Scientist: The target is the guanine nucleotide-binding protein G(o) subunit alpha: MSGTLLFMMYDVGGQRTERRKWISCFEDVRAVLFVVALSGYDMTLMEDPSVNRLQESMKLFSSICNNVFFRSTSMILFMNKIDLFQDKILHTGRHLRLYVPQFKGVDCDVDLAARFIVAAFVSLNNMPKKLIYHHFTTATDTSNIQVVFQVVMDTIIKENLEAVSLL

The starting minibinder is: EIIVFVSKRDKKKARKIKELAEKFLEENKEEREENGEKPPKFVIIPPDPDDPEFRKKLREFLKDLEEEAEQ

This is the structural model for those sequences.
Amino acid sequence: MSGTLLFMMYDVGGQRTERRKWISCFEDVRAVLFVVALSGYDMTLMEDPSVNRLQESMKLFSSICNNVFFRSTSMILFMNKIDLFQDKILHTGRHLRLYVPQFKGVDCDVDLAARFIVAAFVSLNNMPKKLIYHHFTTATDTSNIQVVFQVVMDTIIKENLEAVSLL
Amino acid sequence: EIIVFVSKRDKKKARKIKELAEKFLEENKEEREENGEKPPKFVIIPPDPDDPEFRKKLREFLKDLEEEAEQ
């Protein structure tokens, strides 16, 4: 694979031929970008109404950031749909504490609620050297994609500057 | 190099993400080469598409990676 861009789709009929070839595509990953739909805090899985979507997302994030394969890989959390999250918190009575009982802040404080969720995700990390960055983004996927890539580049620049400082 | 996990339900969205990533990397190519850096490799995990098969496949992938790293 000598190209500058590798794009893979993972589905049932994908082009995976051998486990080793599949795994080799993930060697030397610089960062994992994990997207969270904040507006999912009051929603459940389609196939299992007893499972909260935000909790399922946290479980997956924990599995990724604590995976030994990604031990040295930075994590970038994109807390998406902050606009829909805000609307729910301010206008629907679906306060965060009703779905995330550990949250003890004021019910209509959107910023405190959003930051509590970020802290909950970050707390799942057990890797002592792992860097975890976060960004809040709105529901517009096209705009968020451009922001995502800009943040990726900014993260690389920031890490390079920190490395120089330590020398 | 960008790797995007995508559900079969979201193929159009995945194509758009790929196009934007390719454009972004091309527009920034000279800046990276001037700094002497290799092109970074990234993995994007989208929000849950509410698709049990996607969740199953992603969990299987993570298990495979863990087994490889432990060998």

The structures and binding effects we discuss, however plausible, are computed rather than measured.

The first step makes three binder changes, F24R, P47D and K57R. F24, in helix 1, rests on target F149 and M153; loop residue P47 meets target V35; K57, in helix 2, meets target V12. Is this bad news for binding?

Colleague: Yes, predicted binding suffers badly, and no reliable complex emerges. Charges beside hydrophobic target residues could explain it, though we can't single out one change.

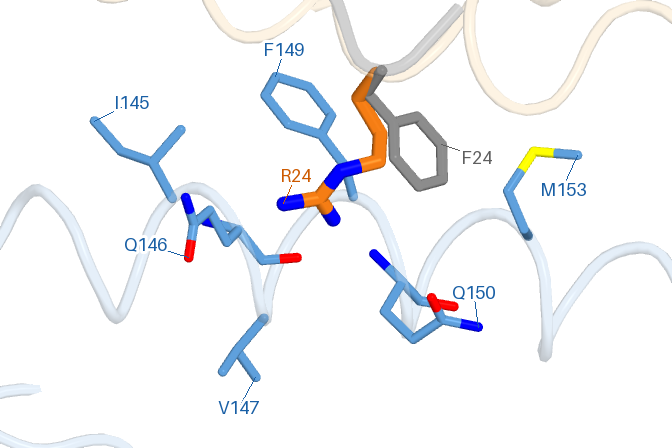
F24R, overlaid on the earlier pose near target F149, Q150 and M153, with the old side chain gray, the new one orange and target residues blue. Here and below, any dashes link polar atoms that lie close in one sampled model; the text follows the consensus of the predictions, so the two can differ.

Scientist: Next come R9K, E37P and L65Y. The two loop residues, R9 and E37, only graze target M46 and N160, while L65, in helix 2, nestles against target I23, F69 and F70. How does this stack up against the starting design?

Colleague: Far behind in predicted binding, with no dependable placement. Tyrosine may crowd that hydrophobic patch, or proline may distort the loop.

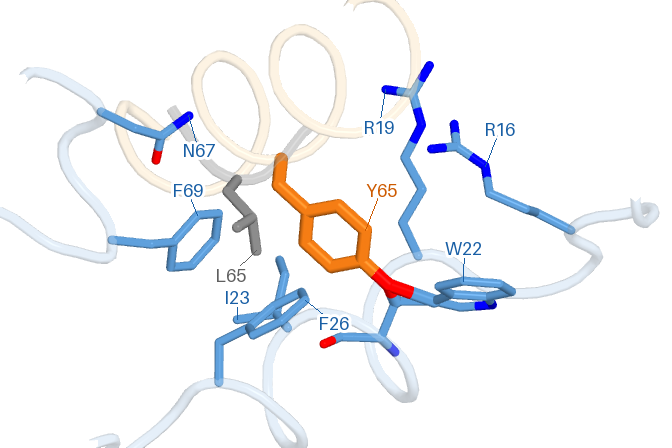
L65Y near target W22, I23, F26 and F69.

Scientist: A69Q changes a residue late in helix 2 that touches target V68 and F69. Should I worry?

Colleague: Yes, binding is predicted to worsen. Glutamine keeps both neighbors, but distant contacts with target L5, L6 and Y10 disappear. A larger, polar residue may sit awkwardly here and nudge the binder.

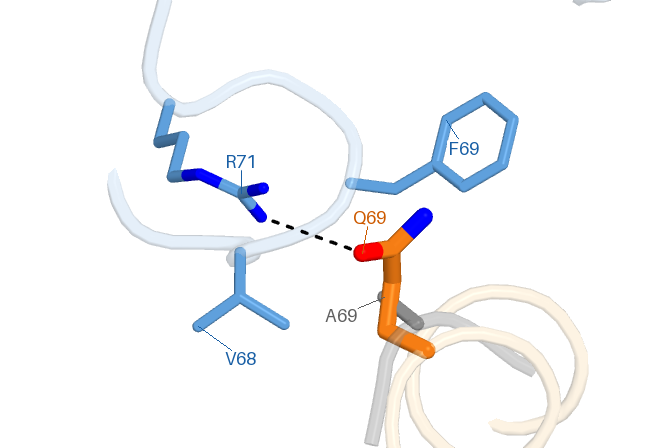
A69Q beside target V68, F69 and R71.

Scientist: Now D50F with E67Y. Loop residue D50 hydrogen-bonds to the backbone of target M46 and pairs with target R53; E67, in helix 2, pairs with target R19. Bad news?

Colleague: Yes, predicted binding falls sharply, and the model can't settle on a complex. Neither aromatic can form a salt bridge with arginine, a plausible cause.

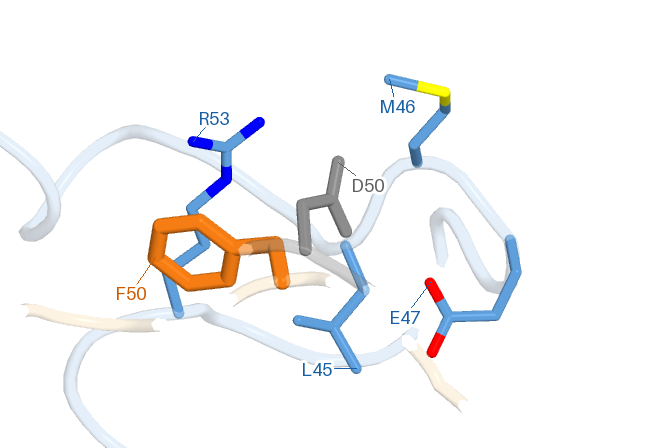
D50F among target L45, M46, E47 and R53.

Scientist: F24R returns, with R55K. F24 lies against target F149 and M153; R55, in helix 2, touches target L45 and E56 and pairs with target E47. How does this compare?

Colleague: It is predicted far behind, again without a trustworthy structure. Both variants containing F24R fare badly, suggesting that this patch favors a nonpolar partner, though neither isolates it.

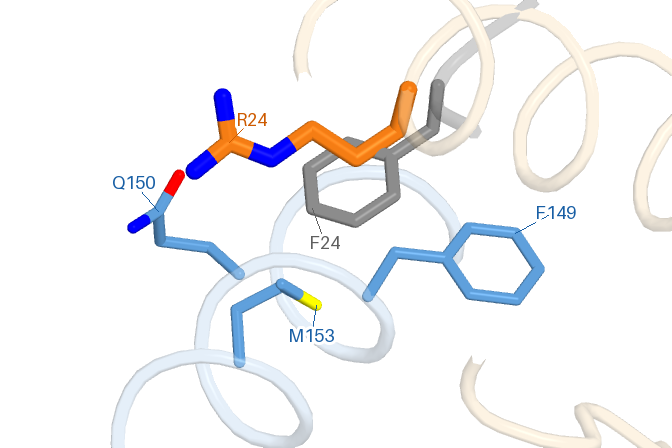
F24R, overlaid on the earlier pose, beside target F149, Q150 and M153.

Scientist: P46V alters strand 2, where proline just brushes target V35. Might it wreck binding?

Colleague: No, it is predicted to enhance binding and becomes the current lead. Valine rests against V35, and the binder shifts, gaining contacts with target V32, F34 and E56 while strand 1 loses some. Removing proline probably suits a strand that pairs with the target's own.

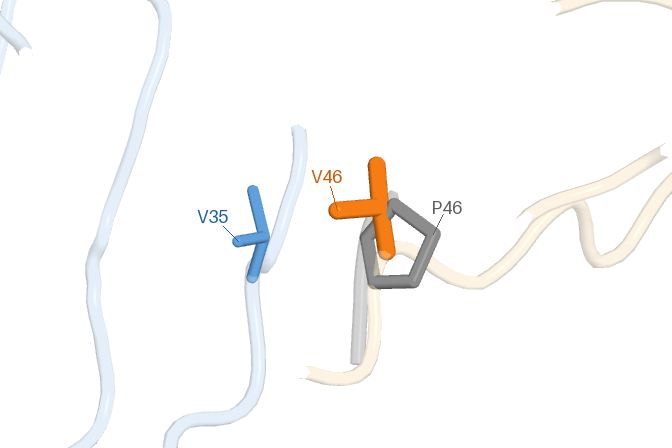
P46V next to target V35.

Scientist: Next are A14M, K41V and F42W. A14, in helix 1, has no consistent partner. In strand 2, K41 hydrogen-bonds to the backbone of target C25 and E27, and F42 contacts target A31, V152 and I156. Is that bad news?

Colleague: Yes, predicted binding drops greatly, and the binder moves. Methionine reaches target M9, but valine loses lysine's side-chain hydrogen bonds and tryptophan loses V152. Either loss could matter.

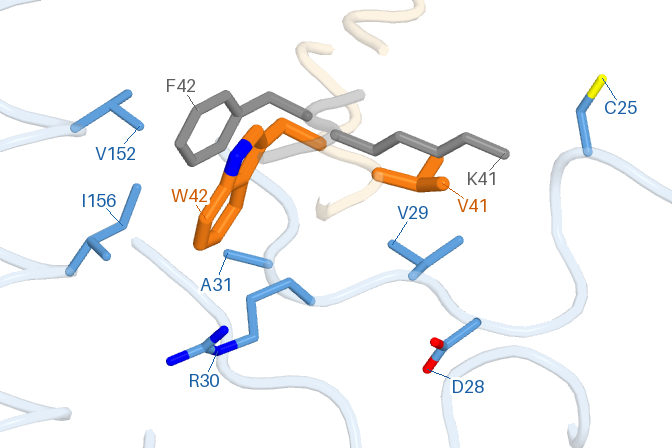
K41V and F42W near target C25, V29, A31, V152 and I156.

Scientist: P52R, E53L and F61L all lie in helix 2. P52 touches target E47, E53 has no regular contact, and F61 meets target W22 and F26. How do they stack up against the current lead?

Colleague: Roughly level in predicted binding, so they aren't kept. Arginine adds a salt bridge to E47, L53 stays unengaged, and L61 retains both aromatic neighbors. Leucine seems an adequate substitute, unless gains and losses cancel.

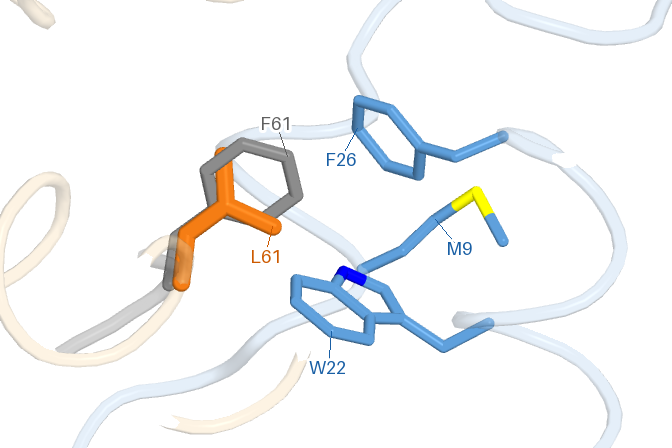
F61L beside target M9, W22 and F26.

Scientist: Take E1Y, V43K and K57V. E1, in strand 1, skims target C25, and K57 touches target Y10. V43, in strand 2, contacts target F26, V29 and V32, with backbone bonds to target A31 and L33. Should I worry?

Colleague: Yes, predicted binding is much worse, with no credible docking. Burying lysine among those hydrophobic residues is my suspect, but three changes leave it unproven.

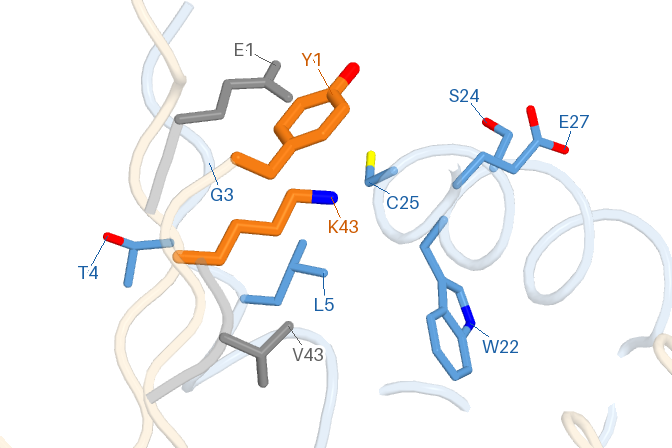
V43K and E1Y, overlaid on the earlier pose, with target L5, W22, C25 and E27.

Scientist: Now F5L, K11A and P52K. F5, in strand 1, meets target F26; K11, in helix 1, grazes target L6; P52 touches target E47. Is this bad news?

Colleague: No, predicted binding rises, and all three enter the current lead. Leucine keeps F26 and adds target M9, alanine has no stable partner, and lysine stays against E47. Better hydrophobic fit or a positive charge near glutamate might help, but the credit can't be divided.

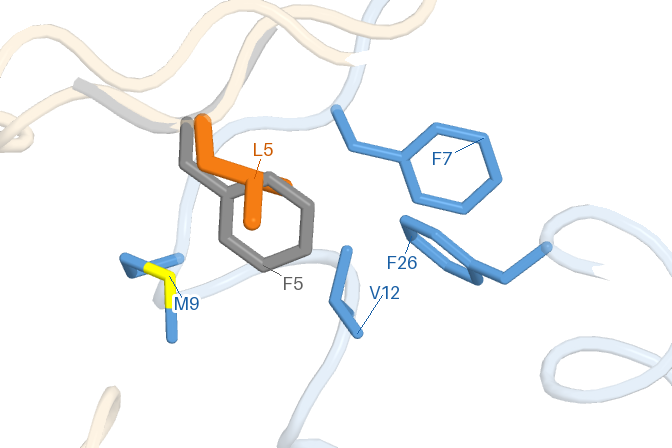
F5L among target F7, M9, V12 and F26.

Scientist: What about V46Y with K52R? V46 now only brushes target V35, and K52 touches target E47. Where does this stand?

Colleague: About level with the current lead in predicted binding, so neither is adopted. Tyrosine lies against V35, and arginine keeps E47. Both valine and tyrosine suit strands, so escaping proline may matter more than size.

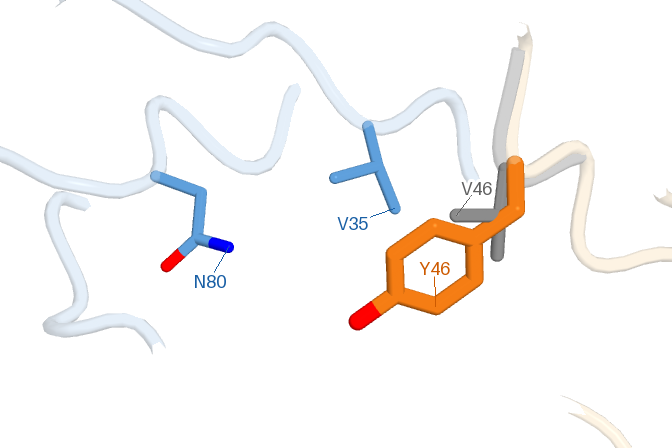
V46Y near target V35 and N80.

Scientist: K18R changes a helix 1 residue touching target L5 and L6. Could it hurt?

Colleague: Binding is predicted to stay much the same, and the lead stands. Arginine contacts target T4 instead, so this spot apparently accepts either long, positive side chain.

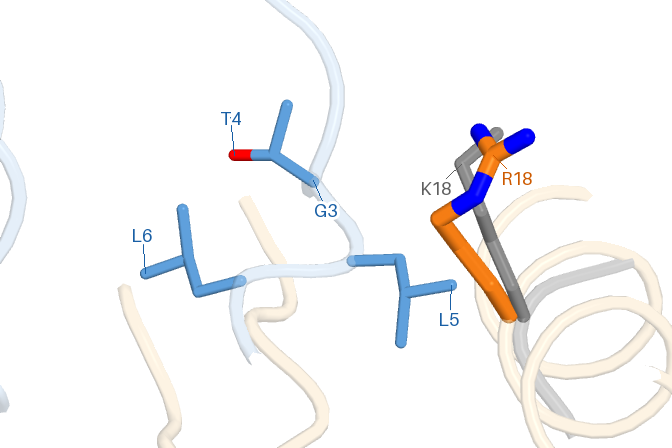
K18R beside target G3, T4, L5 and L6.

Scientist: Next, R32F and K57R. R32, in helix 1, currently has no lasting contact, while K57 lies against target M9 and Y10. Bad news for binding?

Colleague: No, predicted binding improves, making this the current lead. Phenylalanine settles against target M153, whereas arginine only skims target M8 through D11. Extra hydrophobic coverage is the likelier reason, although F32 isn't isolated. Evidently K57R, also in the first step, can be accommodated.

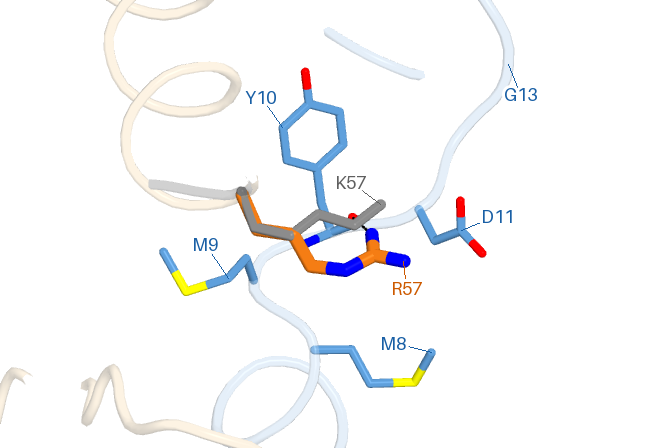
K57R near target M8, M9, Y10 and D11.

Scientist: Then come K8P, E37I and K41G. Loop residues K8 and E37 lack steady partners. K41 bonds to the backbone of target C25, E27 and R30 and touches target V29. How does this compare?

Colleague: Behind the current lead in predicted binding. Proline stays unengaged, and isoleucine reaches target I157 and N160. Glycine makes backbone bonds to target D28 and R30 but loses lysine's side-chain contacts, which may outweigh the gains.

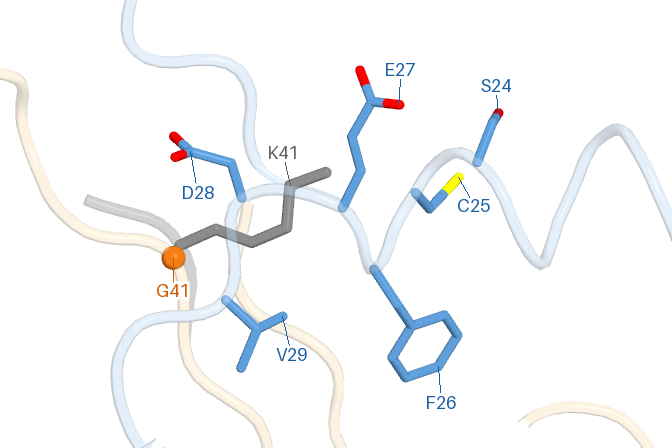
K41G beside target C25, E27, D28 and V29.

Scientist: K8P and K41G recur, with those same starting contacts, now alongside R55K. R55 pairs with target E47 and E56 and touches target L60. Should I be worried?

Colleague: Yes, binding is predicted to weaken. K55 keeps E56 and L60 but loses the E47 salt bridge, and G41 again lacks the side-chain bonds. Either might contribute, and K8P isn't cleared.

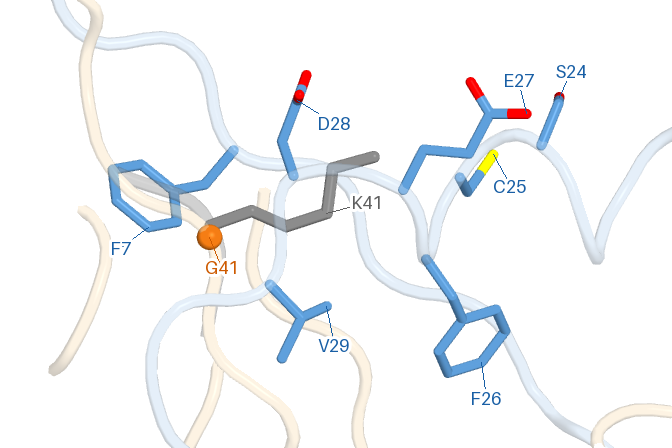
K41G with target F7 and S24 through V29.

Scientist: Consider K12W, I44V and E68D. K12, in helix 1, has no regular partner. I44, in strand 2, touches target L33 and F149. E68, in helix 2, pairs with target R20 and touches target I23. Is it bad news?

Colleague: Yes, predicted binding suffers. Tryptophan finds no partner, and valine loses F149. Aspartate keeps both contacts but sits near the negative target E27. Reduced packing or charge repulsion could be responsible.

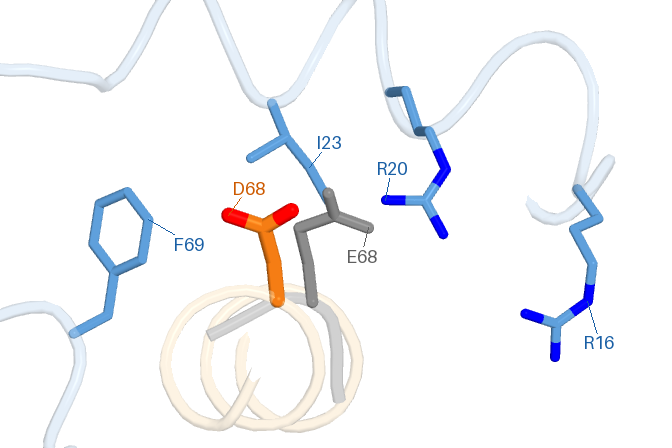
E68D near target R16, R20, I23 and F69.

Scientist: Now I2L, F61I and E68Q. I2, in strand 1, meets target F149; F61 meets target W22 and F26; E68 pairs with target R20. How does this variant stack up?

Colleague: Behind, the predictions say. Leucine keeps F149 and adds a backbone bond to target L5. Isoleucine keeps W22 but trades F26 for target M9 and V12, and glutamine loses the salt bridge. Since leucine at 61 kept F26, shape may matter there, though the lost charge could also explain the result.

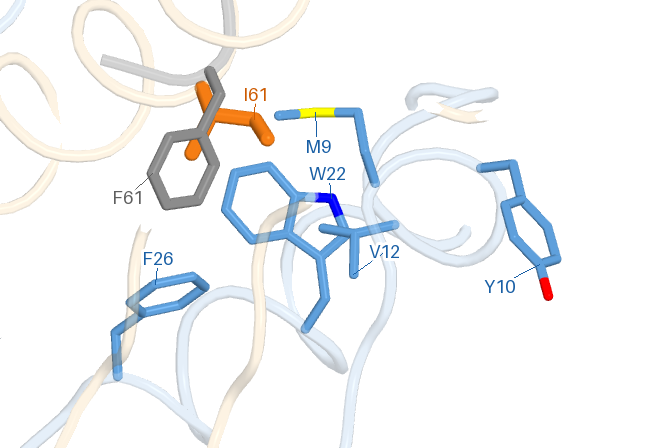
F61I among target M9, V12, W22 and F26.

Scientist: L65A shortens the side chain against target I23, F69 and F70. Need I worry?

Colleague: Yes, predicted binding worsens. Alanine retains only F69, and binder E67 loses its salt bridge to target R19. Leucine probably fills this patch and helps seat the helix.

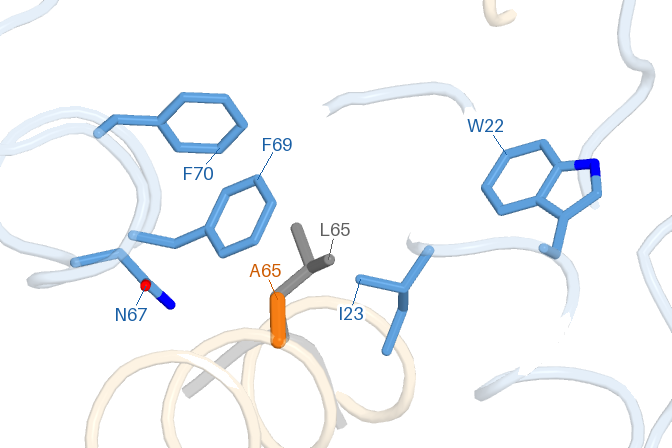
L65A near target W22, I23, F69 and F70.

Scientist: And K41G alone, at the lysine that bonds to the backbone of target C25, E27 and R30 and touches target V29? Is that bad news?

Colleague: Yes, predicted binding falls. Only the backbone bond to R30 survives, and helix 1 loses a contact with target I145. Lysine likely anchors the strand, and glycine may also loosen it. This change could account for both earlier setbacks containing it.

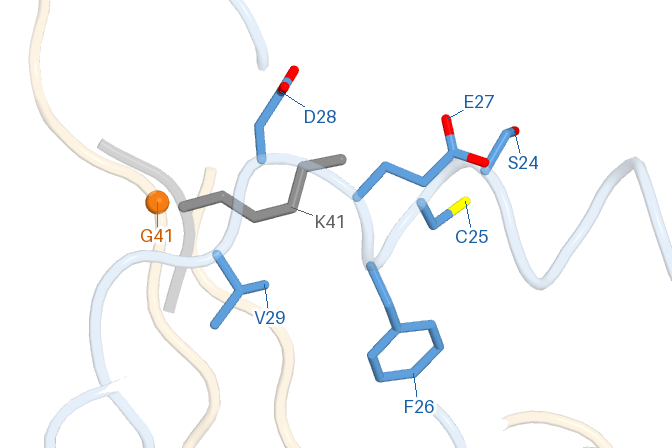
K41G alongside target C25, F26, E27 and V29.

Scientist: Which design comes out best?

Colleague: The one carrying F5L, K11A, R32F, P46V, P52K and K57R, with a confidently modelled interface and far better predicted binding than the start: EIIVLVSKRDAKKARKIKELAEKFLEENKEEFEENGEKPPKFVIIVPDPDDKEFRKRLREFLKDLEEEAEQ

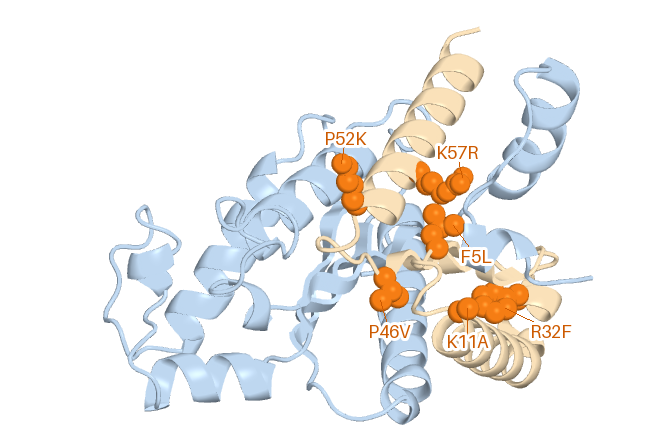
The final complex, with the target pale blue, the binder pale orange and side chains that differ from the start as orange spheres.

Scientist: So what does this target want from a binder?

Colleague: The predictions favor a strand, binder positions 41 to 46, paired with target R30 to V35. It works best with lysine at 41 to reach backbone oxygens, hydrophobic residues at 42 to 45, and a strand-friendly residue such as valine at 46.

They also favor hydrophobic coverage on both sides. Binder F24 and F32 cover the target surface around F149 and M153, while phenylalanine or leucine at 61 meets target W22 and F26. Leucine at 65 fills the patch at target I23, F69 and F70, and alanine beats glutamine at 69.

Charges complete the fit: binder D50 faces target R53, binder D64, E67 and E68 face target R19 and R20, and binder K52 and R55 face target E47, with R55 also reaching target E56.

Single changes argue against glycine at 41, proline at 46 and alanine at 65. Less certainly, because the changes come in groups, the predictions disfavor charges at 24 or 43, bulkier residues at 42 or 65, and removing the salt bridges to the target's arginines.